# Interface edits in a minibinder against a Rickettsiales PIN domain protein

The target is a PIN domain-containing protein from Rickettsiales.

Target sequence: MMEDNKNIILDASALIALLGDEKGCEVVEDLLPYAIMSSVNIAEVARFLVSASAMEIDKIQEVIDHLVPSTVPFDNKYAYITANMLSQTKALGLSLGDRACLALAIITGYPVYTADKIWEKLEIENLKVHLIR

Starting binder: MSKYTPEEKAEIIAALEKAAKKREKQGDPLGRQANITLNIVRILEKRGASDEILDAQFDEELELLDKLINQ

A model of the two together, with the target as the first chain:
Amino acid sequence: MMEDNKNIILDASALIALLGDEKGCEVVEDLLPYAIMSSVNIAEVARFLVSASAMEIDKIQEVIDHLVPSTVPFDNKYAYITANMLSQTKALGLSLGDRACLALAIITGYPVYTADKIWEKLEIENLKVHLIR
Amino acid sequence: MSKYTPEEKAEIIAALEKAAKKREKQGDPLGRQANITLNIVRILEKRGASDEILDAQFDEELELLDKLINQ
Repeated sequence: MMEDNKNIILDASALIALLGDEKGCEVVEDLLPYAIMSSVNIAEVARFLVSASAMEIDKIQEVIDHLVPSTVPFDNKYAYITANMLSQTKALGLSLGDRACLALAIITGYPVYTADKIWEKLEIENLKVHLIR
Repeated sequence: MSKYTPEEKAEIIAALEKAAKKREKQGDPLGRQANITLNIVRILEKRGASDEILDAQFDEELELLDKLINQ
């Protein structure tokens, strides 16, 4: 199956901004049909909903499954690509989840959307970073 | 088939929107929780979620509305 040129990567902060109706949420809503997310970032969004809602984990899963059309499992090969992001991100204090998101953007070649302004400081070849706000 | 009539859905949404706005002005975290719930329903509905899934989210809205009224 041929992939659509419209595909994009979301980090956790971008999806949380949509769920929370934060500044820039409308950008995320428009992109949502084309979104690809690491399962590590899905875990971060699910944790946000555990703390921010009364929903049981099974219901949170149903919601996220309906919102995000594509998720990528964090397997062993992906883990080492993520680890290799450390030297390029260490000075910025990015989390494991942030590095997994960036690694996914590198693996796929798709642009990544984030609410975190510090990502503008990334100097990674062939990485396209967009702020939602 | 949804267990909520369109009139009930509209009443729940309107009541929760009003209560959430009031509580957010007060800095009450239940106001933010209510906004998140409202956004989830709106987005799921736009994306064509089934009545079963939407009903589960309206159940969450009712629980939140009860908390907001009884505090």

Every structure and every judgement of binding here comes from computation, and none from experiment.

## Helix 2 and the surface around target Glu29

The first trial applies Gln33Met/Arg47Met to helix 2 of the starting binder, the initial reference. Gln33 rests against target Ser53, while Arg47 only grazes target Leu32, Pro33, His66, Leu67 and Pro69. The prediction is essentially unchanged, and the edits are dropped. Met33 meets target Ala52 and Ser53, and Met47 meets target Leu32 and Leu67, but this extra nonpolar contact brings no evident benefit.

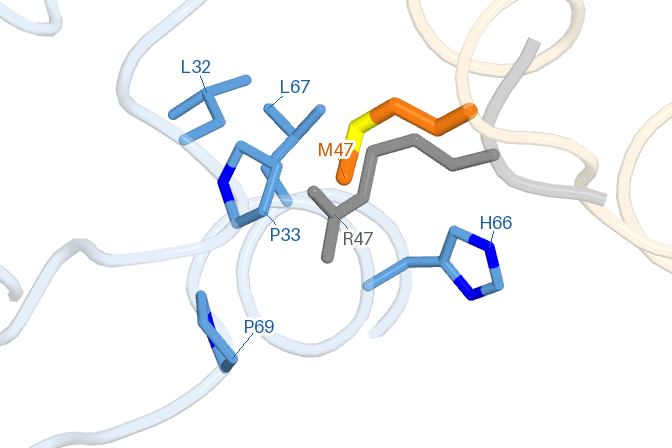
Arg47Met beside target Leu32, His66 and Leu67, with the old side chain gray, the new one orange and target residues blue. Throughout, dashed lines are the polar contacts of just the one model drawn; the description keeps to bonds found in a majority of the models.

Asn39Asp/Arg42Ala alters two polar residues: Asn39 hydrogen-bonds to the backbone of target Leu19, and Arg42 forms a salt bridge with target Glu29. The design comes out far behind in the prediction and cannot be placed reliably on the target. Aspartate lacks asparagine's hydrogen-bond donor and may be repelled by nearby target Asp21, although the two edits are not separated here.

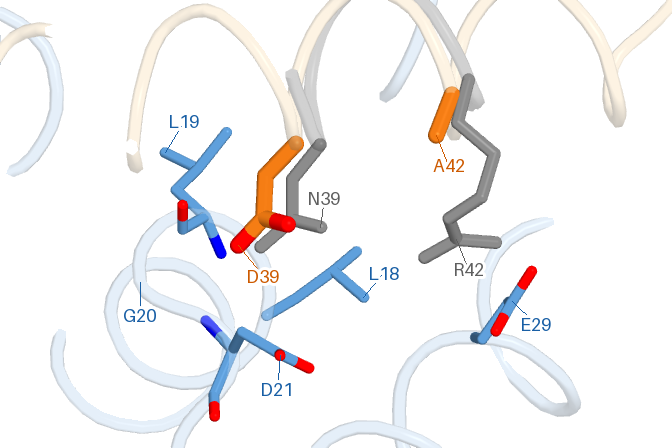
Asn39Asp/Arg42Ala with target Leu19, Asp21 and Glu29.

Arg42Leu replaces the same partner of target Glu29 on its own. The modelled interface holds level, and the reference stays. Leu42 finds no lasting contact; binder Thr37 gains target Ser53, and binder Ile43 loses target Leu67. The bridge appears dispensable, which points to Asn39Asp as the likelier cause of the previous decline.

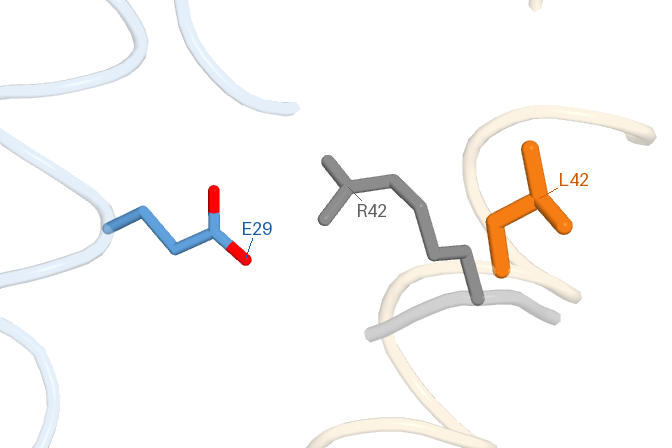
Arg42Leu with target Glu29.

In Asn39Glu/Ile40Val, the residue bonded to target Leu19 changes along with its neighbour, which lies against target Val63. The modelled interface deteriorates, leaving no dependable binding geometry. Again an acid replaces a donor, and the shorter valine may also fill the adjacent hydrophobic space less well.

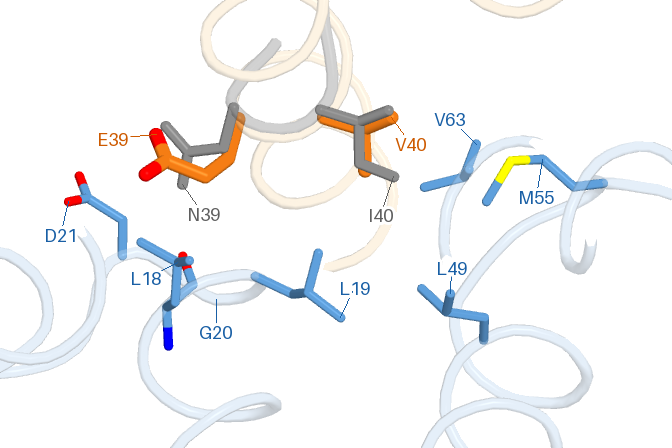
Asn39Glu/Ile40Val with target Leu19, Asp21 and Val63.

## Both helices around target His66

Lys46Arg/Ile53Leu edits a helix 2 lysine that pairs with target Glu29 and a helix 3 isoleucine that touches target His66. This design comes out ahead in the prediction and becomes the reference. Arg46 keeps the salt bridge, Leu53 reaches target Glu62 as well as His66, and the backbone of binder Arg47 gains a hydrogen bond to that histidine. Binder Arg32 and Arg42 lose their bridges to target Glu22 and Glu29, and binder Ile36 loses its packing against target Phe48. A better seating around target His66 may outweigh these losses, but neither edit can be credited alone.

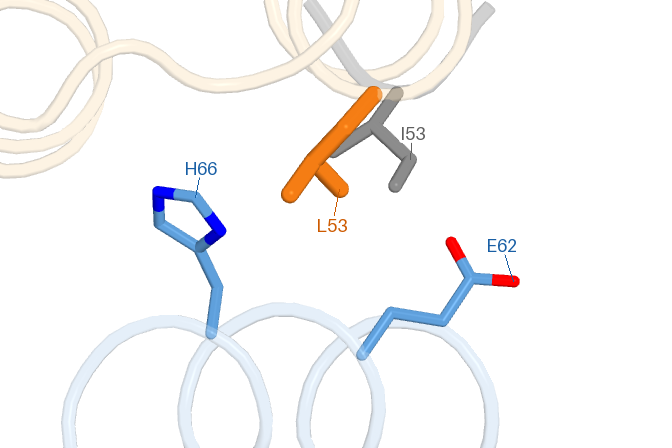
Ile53Leu with target Glu62 and His66.

Next comes Asn39Gly/Leu53Tyr. In the reference, Asn39 bonds to the backbone of target Leu18 and Leu19 and touches target Asp21, while Leu53 spans target Glu62 and His66. The prediction puts the variant behind. Gly39 makes no stable contact, and Tyr53 keeps only target His66, which loses its contacts with binder Arg47 and Ala49. New hydrogen bonds to target Leu67 and Lys59 do not compensate. The missing amide, glycine's flexibility and tyrosine's bulk could all contribute.

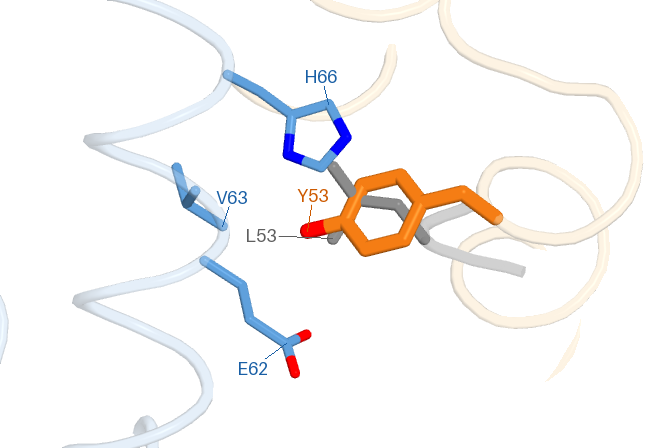
Leu53Tyr with target Glu62, Val63 and His66.

Leu44Ile/Arg46Tyr changes a helix 2 leucine lying against target Val63 and His66, together with the arginine paired with target Glu29. Here the modelled interface deteriorates. Ile44 contacts target His66 and Leu67, but Tyr46 scarcely reaches the glutamate. Losing the charge at position 46 is a plausible cause, even though binder Arg32 and Arg42 recover their salt bridges.

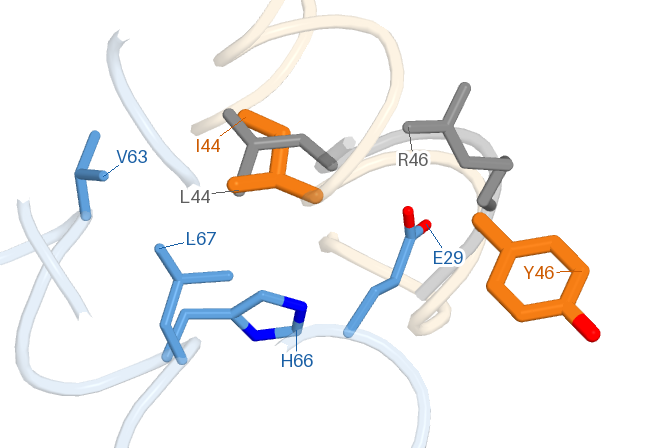
Leu44Ile/Arg46Tyr with target Glu29, Val63, His66 and Leu67.

## The ends of the helix 2 contact face

Ile36Phe enlarges a side chain that only brushes target Leu19, Phe48, Leu49, Ala52 and Ser53. It comes out behind in the prediction. The ring packs against target Leu19, Gly20, Phe48 and Ala52, and binder Ile43 gains target Leu19, so the contacts do not explain the result. The ring may fit only with some strain.

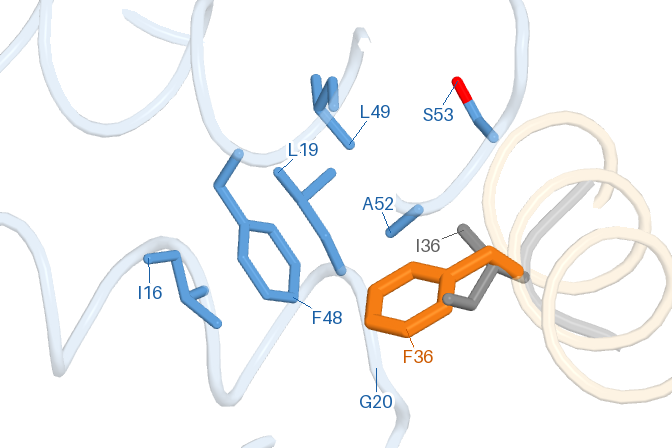
Ile36Phe with target Leu19, Gly20, Phe48 and Ala52.

Arg32Trp/Arg46His replaces one arginine that skims target Phe48 and Ala52 and another that bridges to target Glu29. The result is a poorer modelled interface. Trp32 settles on both nonpolar residues, whereas His46 hardly meets the glutamate. Binder Arg42 resumes its bridge, and binder Glu60 gains contact with target Ala54. As with tyrosine, the result suggests that position 46 needs a long cation, though tryptophan's share is unknown.

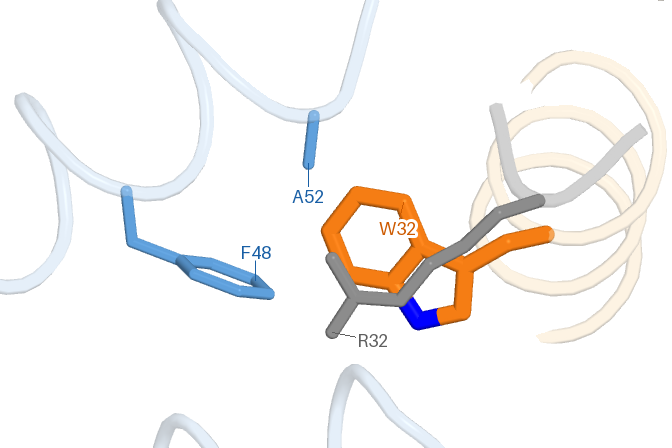
Arg32Trp with target Phe48 and Ala52.

Arg47Gln edits the residue whose backbone bonds to target His66. The design draws level in the prediction and is not carried forward. Gln47 retains that bond, adds another to target Glu29, and touches target Leu32 and Leu67. Together with the earlier methionine, this suggests a tolerant position, as expected where the main chain supplies the bond.

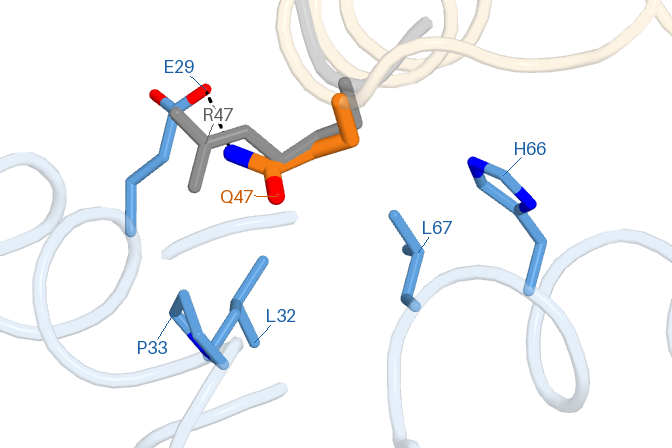
Arg47Gln with target Glu29, Leu32, His66 and Leu67.

## The nonpolar surface beneath helix 2

Ile40Gly removes the side chain resting on target Val63. The modelled interface deteriorates sharply, and no trustworthy placement remains. Glycine probably leaves a cavity in the middle of the interface and may also loosen the helix.

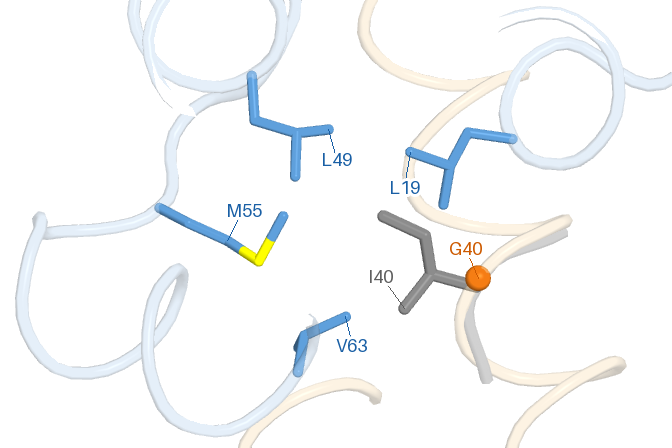
Ile40Gly with target Leu19, Leu49, Met55 and Val63.

Arg32Met returns to the arginine that skims target Phase48's ring and target Ala52. The prediction hardly moves, and the reference is retained. Met32 packs against the alanine, apparently too small a gain to matter. The positive charge seems unnecessary here in this reference.

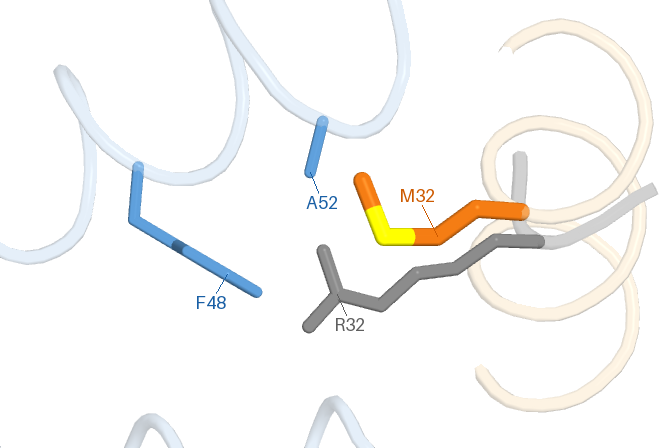
Arg32Met with target Phe48 and Ala52.

Ile43Trp/Ala56Asp involves both helices: Ile43 sits against target Leu18 and Leu67, and Ala56 against target Lys59. The variant falls far behind in the prediction, with no reliable arrangement of the complex. Tryptophan is plausibly too large for the space between the leucines, although a cost from placing aspartate in the interface cannot be excluded.

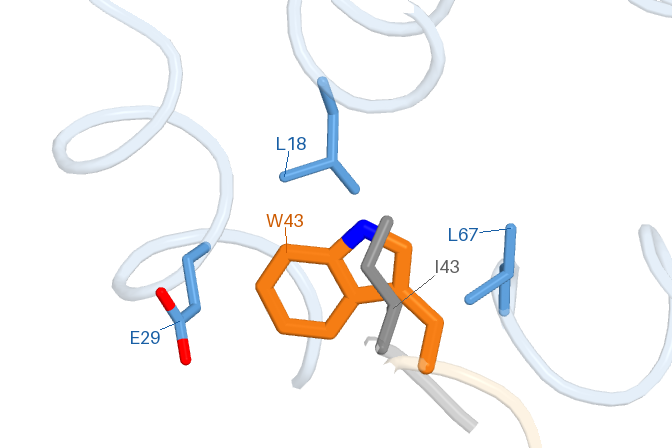
Ile43Trp with target Leu18, Glu29 and Leu67.

Ile43Pro/Glu60Lys changes the same partner of target Leu18 and Leu67, plus a helix 3 glutamate salt-bridged to target Lys59. This pair comes out behind in the prediction. Pro43 keeps only target Leu18, Lys60 just grazes target Ala54, and binder Asn39 loses its bond to target Leu18, despite a few gains elsewhere on helix 2. Proline may distort that helix, and the new lysine may be repelled by the target's.

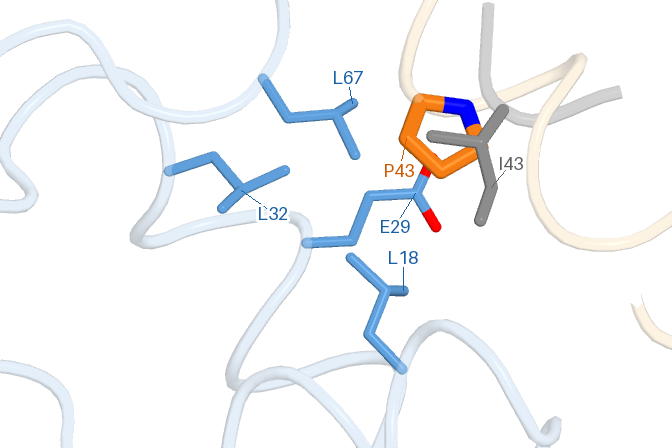
Ile43Pro with target Leu18, Glu29, Leu32 and Leu67.

## The target loops at Met55 and Asp21

Glu60Ile replaces the partner of target Lys59 with no accompanying edit. The modelled interface improves, and this design becomes the reference. Ile60 makes only glancing contact with target Met55, so new packing hardly accounts for the gain. One possibility is that a charge beside this nonpolar loop costs more in lost hydration than the salt bridge repays.

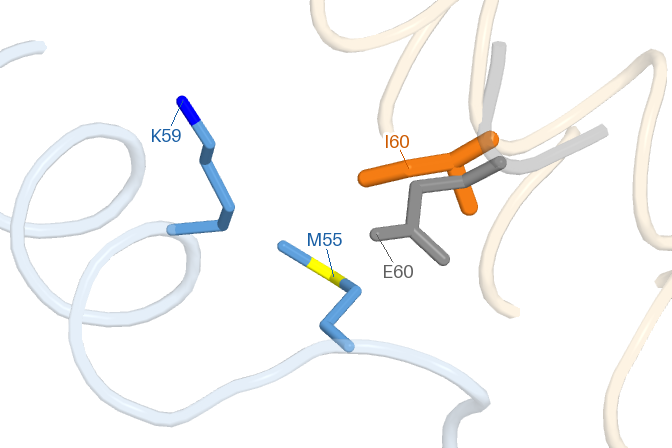
Glu60Ile with target Met55 and Lys59.

Asn35His/Gln57Ile edits a helix 2 asparagine with no persistent target contact and a helix 3 glutamine that brushes target Met55 and Val63. The design comes out ahead in the prediction, and both edits are kept. His35 touches and hydrogen-bonds to target Asp21, while Ile57 packs against target Met55. Binder Arg32 gains a bond to the backbone of target Gly20, and binder Leu44 and Ile60 reach target Leu67 and Ala54, respectively, although binder Leu53 leaves target His66. Each new side chain seems suited to its loop, one polar and one hydrophobic, but their contributions are not separable.

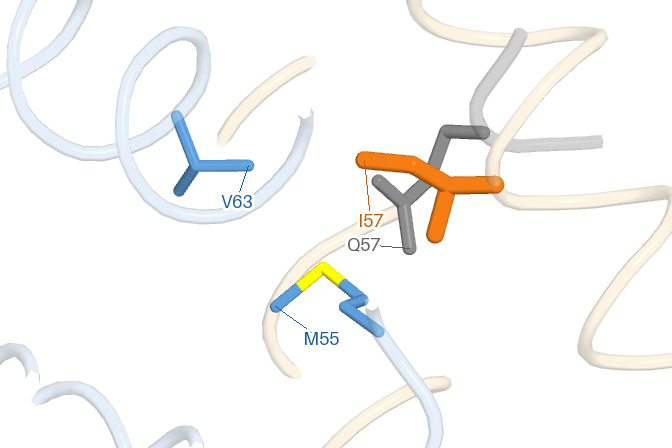
Gln57Ile with target Met55 and Val63.

Arg32Glu/Asn39Thr alters two residues that bond to the target backbone, the arginine at target Gly20 and the asparagine at target Leu18 and Leu19. The modelled interface deteriorates. Glu32 only skims target Ala52, and Thr39 touches target Leu19 and Asp21 without the former bonds. Binder His35 shifts from target Asp21 to Gly20, and binder Gln33 loses its bond to target Ser53. Threonine is probably too short to replace the amide, and glutamate may be unwelcome near an acidic loop.

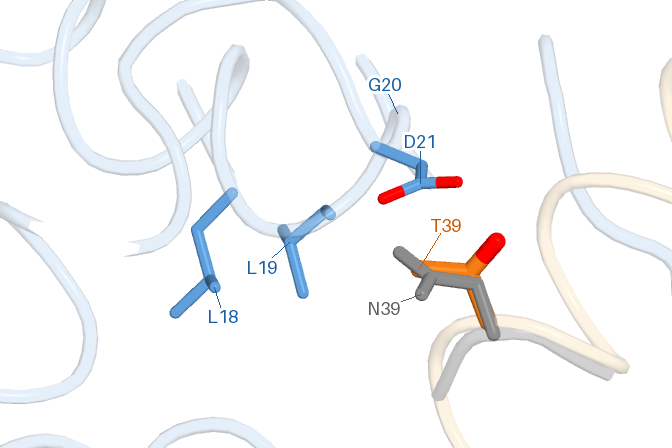
Asn39Thr with target Leu18, Leu19, Gly20 and Asp21.

## The whole interface

The best design carries Asn35His/Lys46Arg/Ile53Leu/Gln57Ile/Glu60Ile. It comes out far ahead of the starting binder in the prediction, and its interface is modelled with confidence.

Final binder: MSKYTPEEKAEIIAALEKAAKKREKQGDPLGRQAHITLNIVRILERRGASDELLDAIFDIELELLDKLINQ

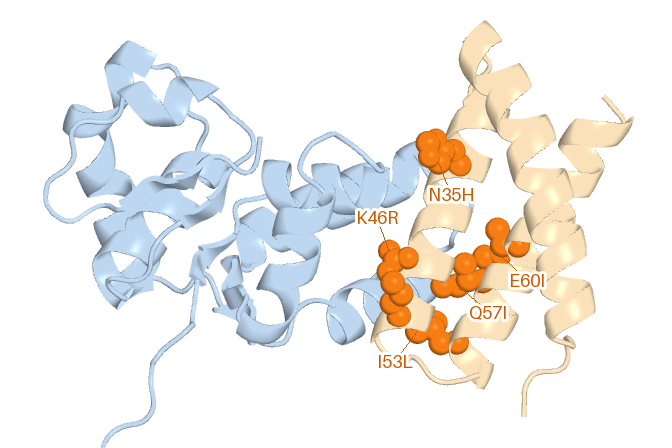
The final complex, with the target pale blue, the binder pale orange and the side chains that differ from the start as orange spheres.

The predictions favor a core of medium-sized aliphatic side chains on helix 2. Binder Ile40, Ile43 and Leu44 cover target Leu18, Leu19, Val63, His66 and Leu67, with binder Ile36 alongside on target Ala52. Size appears to matter in both directions: glycine at position 40 is very costly, and phenylalanine at 36 is unfavorable despite its added contacts. Tryptophan and proline at 43 also look best avoided, though each is seen only with another edit.

Beside this core, the predictions favor hydrogen-bond donors and a cation: binder Asn39 for the backbone of target Leu18 and Leu19, binder His35 for target Asp21, and binder Arg46 for target Glu29. Every design that replaces Asn39, or puts an aromatic residue at 46, falls behind, always in a paired trial. Binder positions 42 and 47 tolerate some substitution, as does 32 before its bond to target Gly20 forms.

On helix 3, the favored face is nonpolar, with binder Leu53 against target Glu62 and binder Ile57 and Ile60 over the target's Ala54–Met55 loop. Position 60 gives the cleanest evidence, since isoleucine there is predicted to serve better than a glutamate that forms a salt bridge.